The target was the endonuclease YncB, of the thermonuclease family.

Target sequence: MIDGDTIEIHGRRIRLWGIDAPESAQLCRNDDSNLYQCGRAAATALAGLLWAIKRPVQCTSVDRDQYGRTVATCQLGTPGPDIGQWLVANGHALDWPQYSKGKYENAQHGAEKANRGIWAGSFVEPWQYRACVKAGGRPAACSDDSDGRR

Starting binder sequence: SNNERTLRMYRLLGKLPPLMKKAAGDGEAVERIRRQFKKALERRDEKRMRRVYRIYKRRFMGQ

Structure prediction before any mutation:
């Protein structure tokens, strides 16, 4: 299964390093506050990029995560765009500074300032969504960002 | 700077999938757009990428 921060190459799953995308079942609010499937939107955007360019994906392994997935930085061709940076720059994922040490911070600021992707509306951070689901919450409830809003 | 150009190119690249969807019925155009974007990425040629996008945006998206 591919989501917005995981790709599959030759049957192997690769987790994109340094970013965090909405989960596949996660919802966000668009600019008119209506819910949409932002996790699916992020995955669709990544699939669309890969289809549109059709260049070899080049990954450099950095680690393995607790689920056994390879964690890597990946680029689309050599030379080519850093896929993680592209996702963040277009508002499909967040910089994850714990791991990236701010590598995608400027791309994120640009996406936020331009209201791209998830920044066009509001959302629960993916790590908060995951904690809610792990505690037994349903995707719609765990996507609810009404806390702290006016 | 090189960082600013990279981010601008990534934004142009983010506009490519909707363009390609609109162009999908014209296979020759799809391949031409893909080739030109690949070449622009390879050479970090923002001007070429922007020019290609504008030409085909006008043709397939009416602007």
């Amino acid at each position: 299964m591919i989501d917005g921060d995981t790709i599959e190459i030759h049957g192997r799953r690769i987790r994109l390093w340094g970013i965090d995308a909405p989960e596949s079942a996660q919802l966000c609010r668009n600019d008119d506050s209506n819910l949409y499937q932002c996790g699916r939107a992020a995955a669709t955007a990544l699939a669309g990029l890969l289809w549109a360019i059709k260049r070899p994906v080049q990954c450099t392994s950095v680690d393995r995560d607790q689920y056994g997935r390879t964690v890597a930085t990946c680029q689309l061709g050599t030379p080519g765009p850093d896929i993680g940076q592209w996702l963040v720059a277009n508002g499909h994922a967040l910089d994850w500074p714990q791991y990236s040490k701010g590598k995608y911070e400027n791309a994120q600021h640009g996406a936020e300032k331009a209201n791209r992707g998830i920044w066009a509306g509001s959302f629960v951070e993916p790590w908060q969504y995951r904690a809610c689901v792990k505690a037994g919450g349903r995707p719609a409830a765990c996507s609810d960002d009404s806390d702290g809003r006016r | 700077s090189n960082n600013e150009r990279t981010l601008r190119m990534y934004r142009l690249l983010g506009k490519l999938p909707p363009l390609m969807k609109k162009a999908a019925g014209d296979g020759e155009a799809v391949e031409r757009i893909r080739r030109q974007f690949k070449k622009a990425l390879e050479r970090r040629d923002e001007k070429r990428m922007r020019r290609v996008y504008r030409i085909y945006k006008r043709r397939f998206m009416g602007q």

All structures were predicted, and all binding outcomes came from scoring their interfaces rather than from measurement.

The first variant carried M20→F in helix 1 of the starting binder, which had no reliable placement on the target and hence no assignable contacts. It was a poorer predicted binder. The variant could not be placed reliably either, leaving the result unexplained, and the starting design remained the baseline.

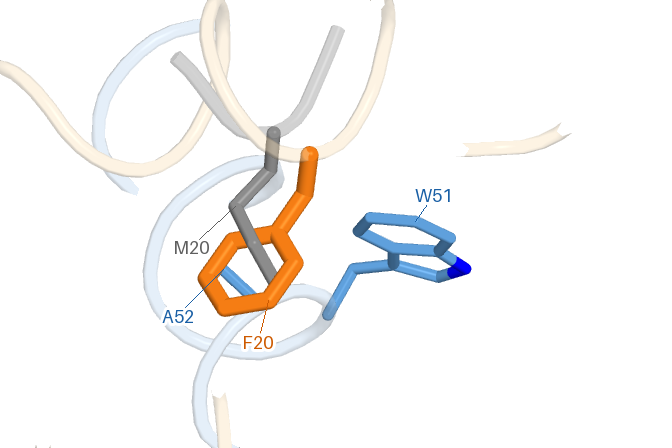
Binder M20→F near target W51 and A52, with the old side chain gray, the new one orange and target residues blue. Here and below, any dashes link polar atoms that lie close in one sampled model; the description keeps to bonds found in a majority of the models.

N3→E and P17→V were introduced together in helix 1, where neither original residue had defined contacts. Predicted affinity increased greatly, and this variant became the baseline. The binder now docked, with E3 hydrogen-bonding to and resting against target N106, and V17 lying on target G48. Removing proline may have regularized the helix while glutamate supplied a polar anchor, but their contributions were not separated.

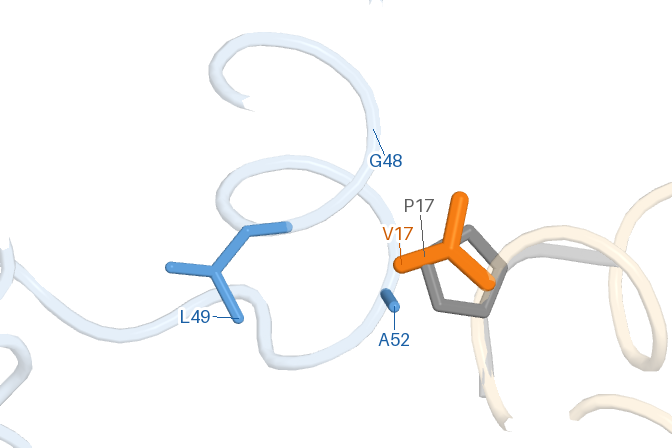
Binder P17→V with target G48, L49 and A52.

E3→D shortened the binder side chain that hydrogen-bonded to target N106. The replacement was predicted to destabilize the complex strongly. D3 made no persistent target contact, and binder L7 lost its packing against target Q85. Because the charge was unchanged, the extra reach of glutamate probably mattered.

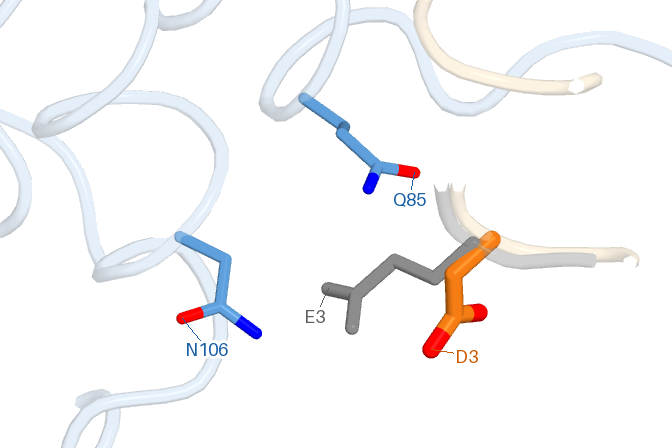
Binder E3→D beside target Q85 and N106.

The next variant combined L13→I in helix 1 with R34→F in helix 2. L13 had nestled among target L49, I53, P81 and W86, while R34 had hydrogen-bonded to the backbone of target W51 and A52 and lain along A52, I53 and K54. Predicted affinity was much lower, and no dependable binding mode emerged. Phenylalanine cannot form arginine's side-chain hydrogen bonds, and β-branched isoleucine may have fitted the hydrophobic patch poorly; either could have been responsible.

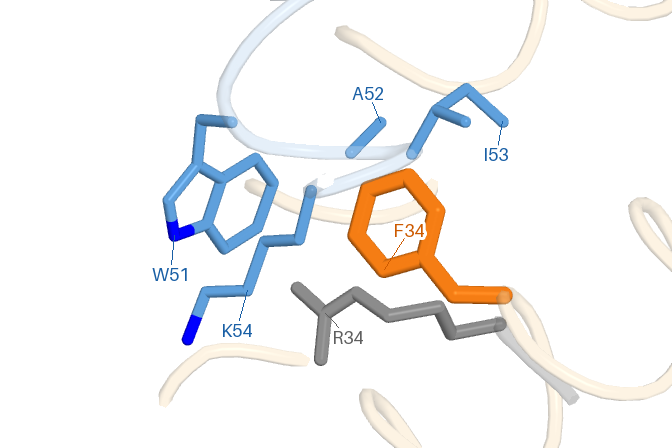
Binder R34→F, superimposed on the baseline pose, with target W51, A52, I53 and K54.

Y10→M was paired with L13→F in helix 1. Y10 had packed against target P81, Q85 and W86 and hydrogen-bonded to the D82 backbone, beside the hydrophobic patch occupied by binder L13. This variant was far inferior by the score, and its position on the target was uncertain. Loss of the tyrosine ring and hydroxyl, crowding by the larger F13, or both were plausible causes.

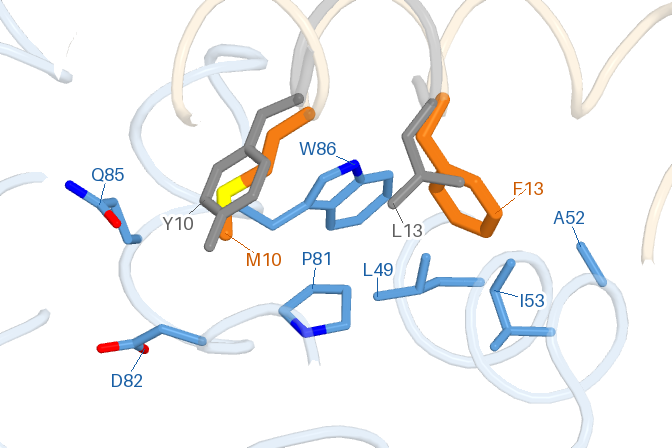
Binder Y10→M and L13→F, overlaid on the baseline pose, with target L49, I53, P81, D82, Q85 and W86.

Y10→F removed only the binder hydroxyl that bonded to the backbone of target D82. Predicted affinity decreased sharply. F10 still lay against target P81, Q85 and W86, and binder L16 gained contact with target I53, but the D82 bond disappeared, as did those from the residue's own backbone to target W86 and N90. The hydroxyl thus appeared to seat this part of the helix in a way the ring alone could not.

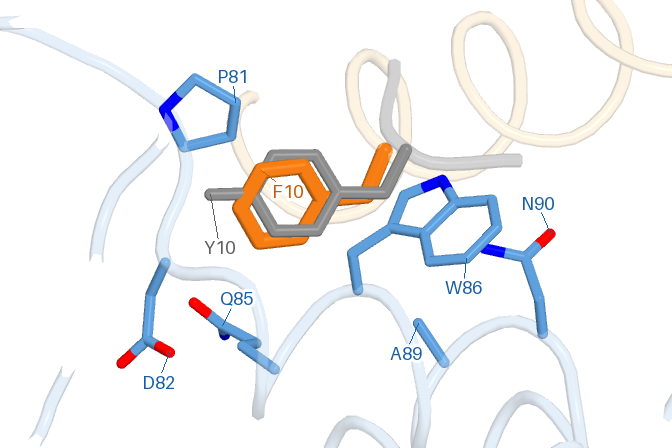
Binder Y10→F among target P81, D82, Q85, W86 and N90.

E3→L in helix 1 and E42→L in helix 2 replaced glutamates that had formed, respectively, a hydrogen bond to target N106 and a salt bridge to target R55. The result was a much poorer predicted binder with no well-defined docking. Leucine can make neither polar interaction, although the cost could not be apportioned between the sites.

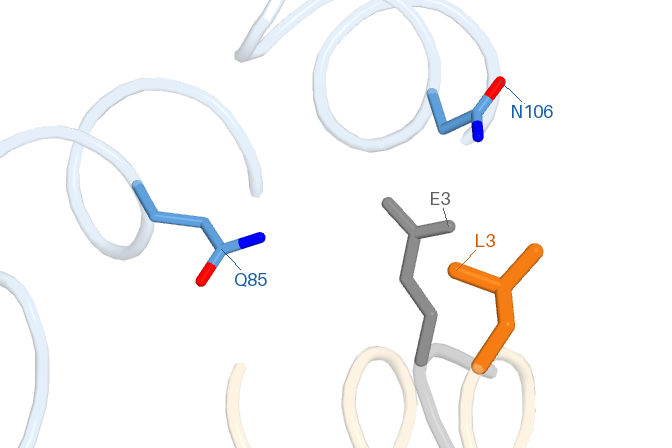
Binder E3→L, laid onto the baseline pose, near target Q85 and N106.

In helix 1, R11→Q was combined with G14→I. R11 had rested against the similarly charged target R116, and G14 had only grazed target W86 and N90. Predicted affinity was lower. Q11 kept the R116 contact and I14 packed against W86 and N90, but binder Y10 lost its backbone hydrogen bonds to that pair while gaining a bond to target Q85. Added bulk at position 14 may have shifted the helix, though neither replacement was tested alone.

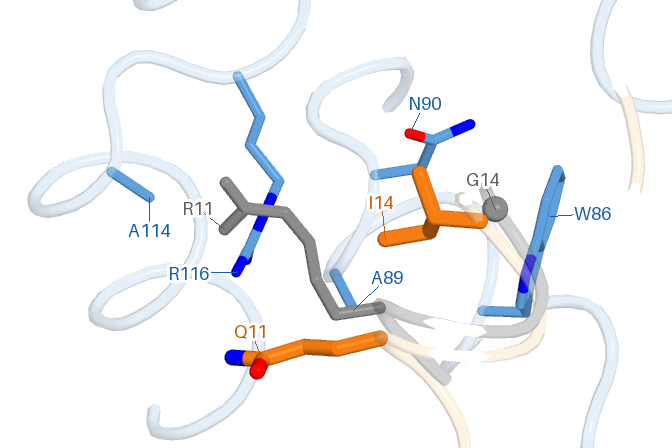
Binder R11→Q and G14→I with target W86, N90 and R116.

E42→D shortened the helix 2 side chain that formed a salt bridge with target R55. It was predicted to stabilize the complex and was carried into the baseline. D42 preserved the bridge, while binder K38 came near the positive charge of R55 and binder L13 lost contact with target P81. These shifts did not readily explain the gain; a shorter, less flexible side chain may have formed the bridge at a lower entropic cost.

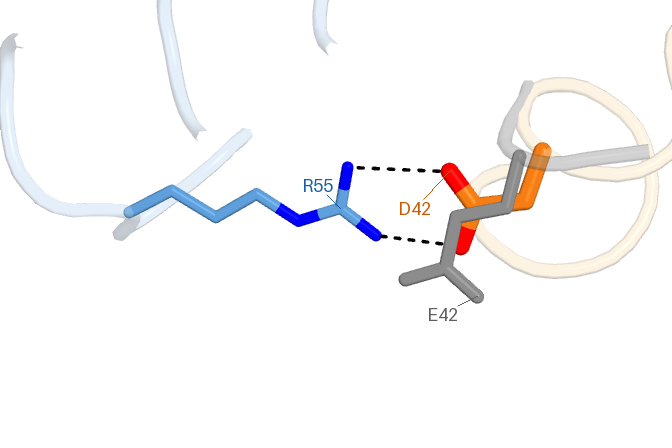
Binder E42→D opposite target R55.

L7→Q placed an amide in helix 1 where leucine had packed against target Q85, N106 and A107. The variant was a far poorer predicted binder. Q7 hydrogen-bonded to the N106 backbone but lost the packing, while binder L13 regained target P81 and binder K38 moved away from the charge of target R55. The new bond apparently did not compensate for leucine's nonpolar contact.

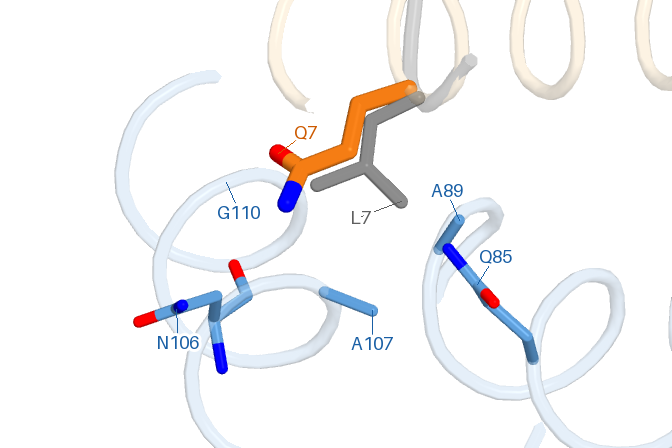
Binder L7→Q with target Q85, N106 and A107.

E3→I and F37→Q were made together. In the baseline, E3 hydrogen-bonded to target N106, and F37 in helix 2 covered target A52 and I53. A large decrease in predicted affinity followed, and the binder could no longer be placed with confidence. Removal of a polar anchor from one helix and of hydrophobic packing from the other may each have contributed.

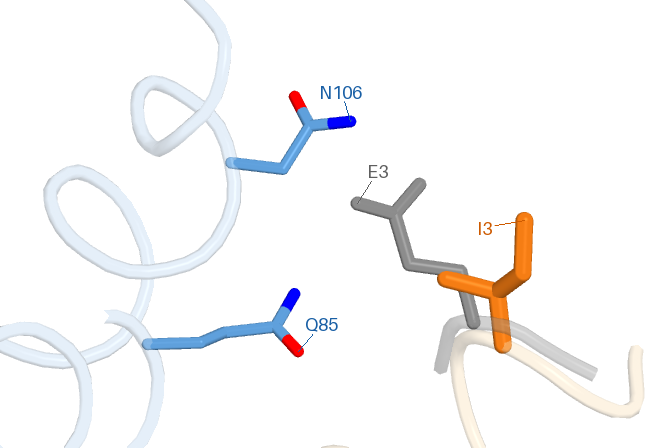
Binder E3→I, superimposed on the baseline pose, beside target Q85 and N106.

Another variant carried K38→E and L41→R in helix 2. K38 had hydrogen-bonded to the backbone of target I53 and lain against R55, while L41 had touched target P81. The pair was predicted to destabilize the complex severely, and no reliable arrangement was found. Although glutamate might have complemented R55, any such benefit was perhaps outweighed by loss of the backbone bond or by placing charged arginine against nonpolar P81.

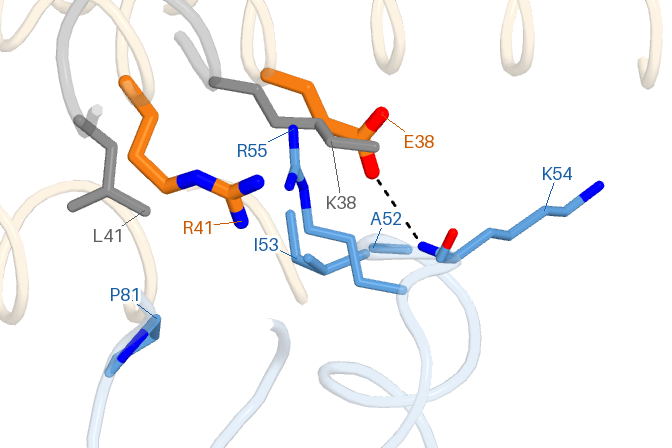
Binder K38→E and L41→R with target I53, R55 and P81.

R34→K kept the positive charge of a binder residue that hydrogen-bonded to the backbone of target W51 and A52 and leaned on K54. Predicted affinity was far lower, and the binding mode became uncertain. Charge alone therefore seemed insufficient. Arginine's longer reach and planar guanidinium group probably suited neighboring backbone carbonyls better than lysine's amine did.

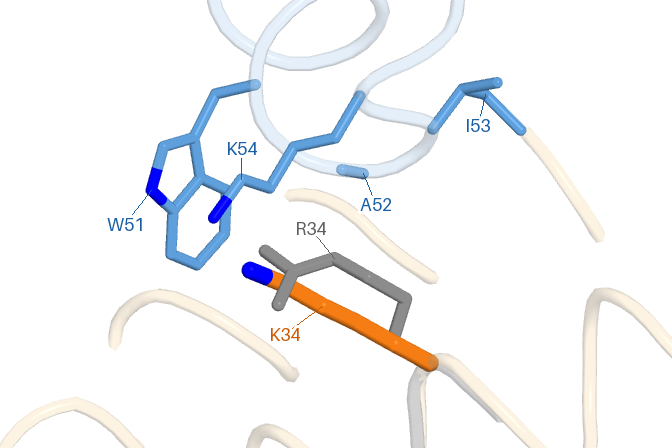
Binder R34→K, overlaid on the baseline pose, with target W51, A52, I53 and K54.

T6→Y and M20→F added aromatic rings to helix 1, where T6 had made only glancing contact with target Q85 and M20 had lain over target W51 and A52. By the score, this variant was greatly inferior. It had no trustworthy placement; either rigid ring may have fitted poorly where a small or flexible side chain had been.

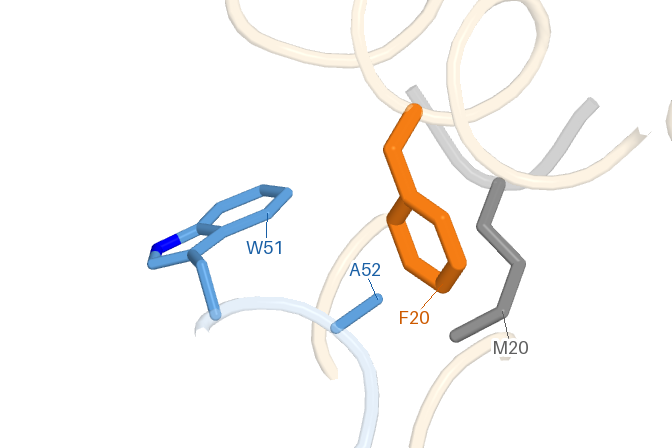
Binder M20→F beside target W51 and A52.

L7→I was tested with R34→Q, altering both the leucine against target Q85, N106 and A107 and the arginine bonded to the backbone of target W51 and A52. Predicted affinity decreased steeply, and the docking was unresolved. Losing arginine might have sufficed, given the lysine result, but an effect of the altered branching at binder position 7 could not be excluded.

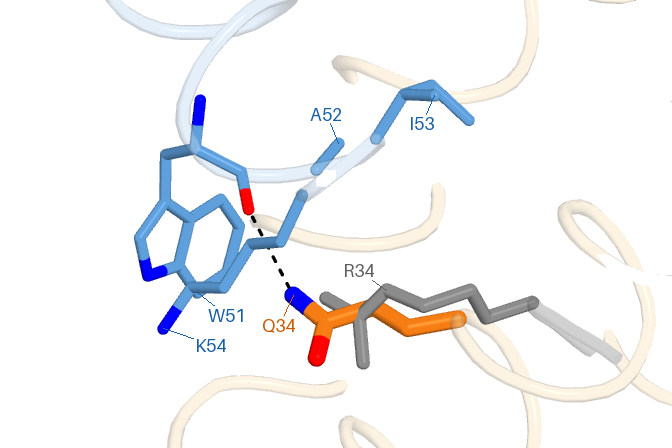
Binder R34→Q with target W51, A52, I53 and K54.

L7→N exchanged the binder leucine that contacted target Q85, N106 and A107 for a polar residue of similar size. This gave a poorer predicted binder. N7 hydrogen-bonded to Q85 without retaining the packing, and binder L13 again touched target P81. As with glutamine, a hydrogen bond seemed an inadequate substitute for nonpolar coverage.

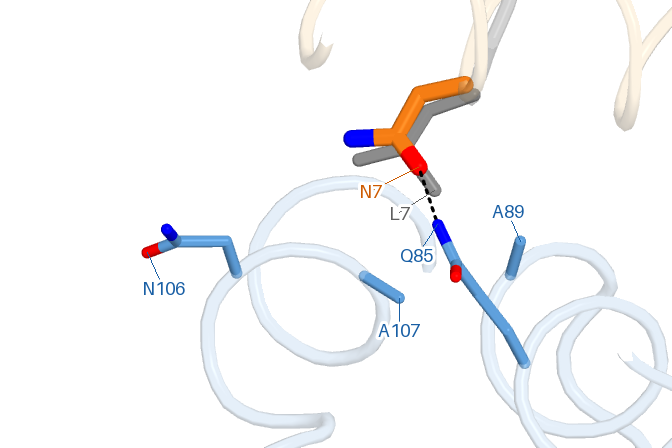
Binder L7→N near target Q85, A89, N106 and A107.

R11→V replaced the helix 1 arginine that lay against positively charged target R116. Predicted affinity was higher, and the variant became the baseline. V11 still packed against R116, so the gain probably came from relieving charge repulsion while keeping the contact.

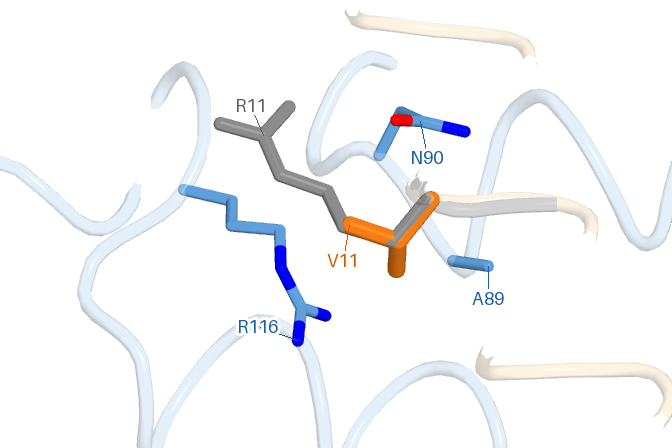
Binder R11→V with target A89, N90 and R116.

K38→L changed a helix 2 lysine that hydrogen-bonded to the backbone of target I53 and packed against both I53 and the like-charged R55. Predicted affinity was essentially unchanged, and the baseline kept lysine. L38 maintained the packing, suggesting that loss of the hydrogen bond and relief of repulsion roughly cancelled.

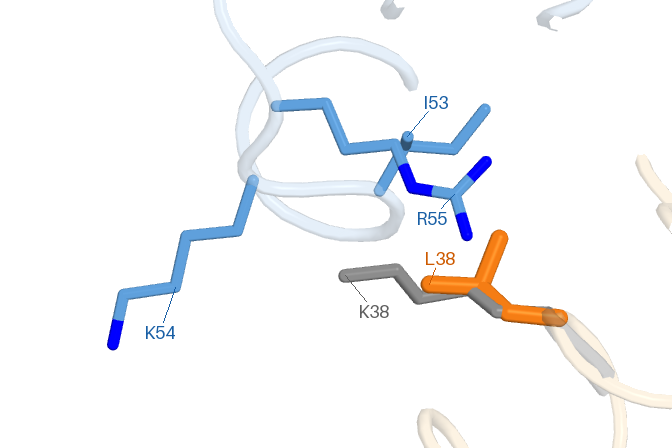
Binder K38→L alongside target I53, K54 and R55.

L7→Q was made again, now in the baseline containing V11, where L7 still contacted target Q85, N106 and A107. The variant was inferior by the score. Q7 hydrogen-bonded to the A107 backbone and packed against that residue alone. This remaining packing may have made the penalty milder than before, but leucine again appeared to cover the site better.

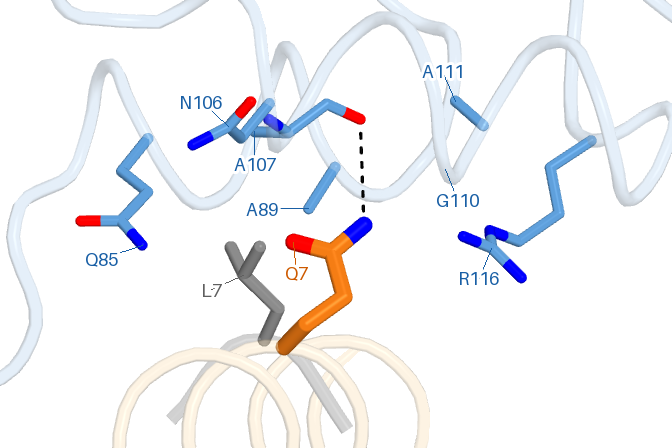
Binder L7→Q among target Q85, N106, A107 and R116.

The best design overall carried N3→E, R11→V, P17→V and E42→D. It was a far better predicted binder than the starting design, and its interface was modelled with confidence.

Final binder sequence: SNEERTLRMYVLLGKLVPLMKKAAGDGEAVERIRRQFKKALDRRDEKRMRRVYRIYKRRFMGQ

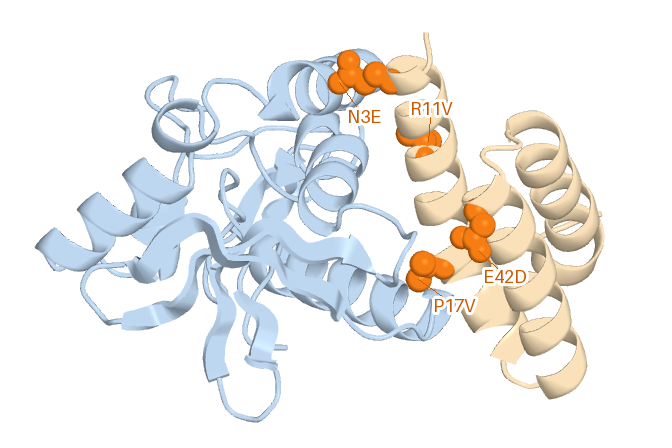
The whole final complex, with the target pale blue, the binder pale orange and the side chains that differ from the start as orange spheres.

Taken together, the predictions favored two binder helices combining hydrophobic packing with precisely placed polar groups. On helix 1, they preferred a glutamate at position 3 long enough to reach target N106, leucine at 7 against target Q85, N106 and A107, and tyrosine at 10, with its ring on target P81, Q85 and W86 and its hydroxyl on the D82 backbone. Uncharged valine at 11 suited target R116. Binder L13, V17 and M20 provided nonpolar cover for the target helix spanning G48 to I53, although their separate contributions to the docked complex were not established. Binder K21, and V30 in helix 2, also touched target W51 but were never varied.

On helix 2, the predictions favored arginine at 34 for the backbone of target W51 and A52, and aspartate over glutamate at 42 for target R55. Binder L41 lay on target P81, and position 38 accepted lysine or leucine. The models argued against shortening binder E3, placing an amide at 7, removing the Y10 hydroxyl, keeping a positive charge at 11 or exchanging R34 even for lysine. Added bulk at binder positions 6, 13, 14 and 20 also accompanied lower predicted affinity, though mostly in paired replacements where the cause remained uncertain.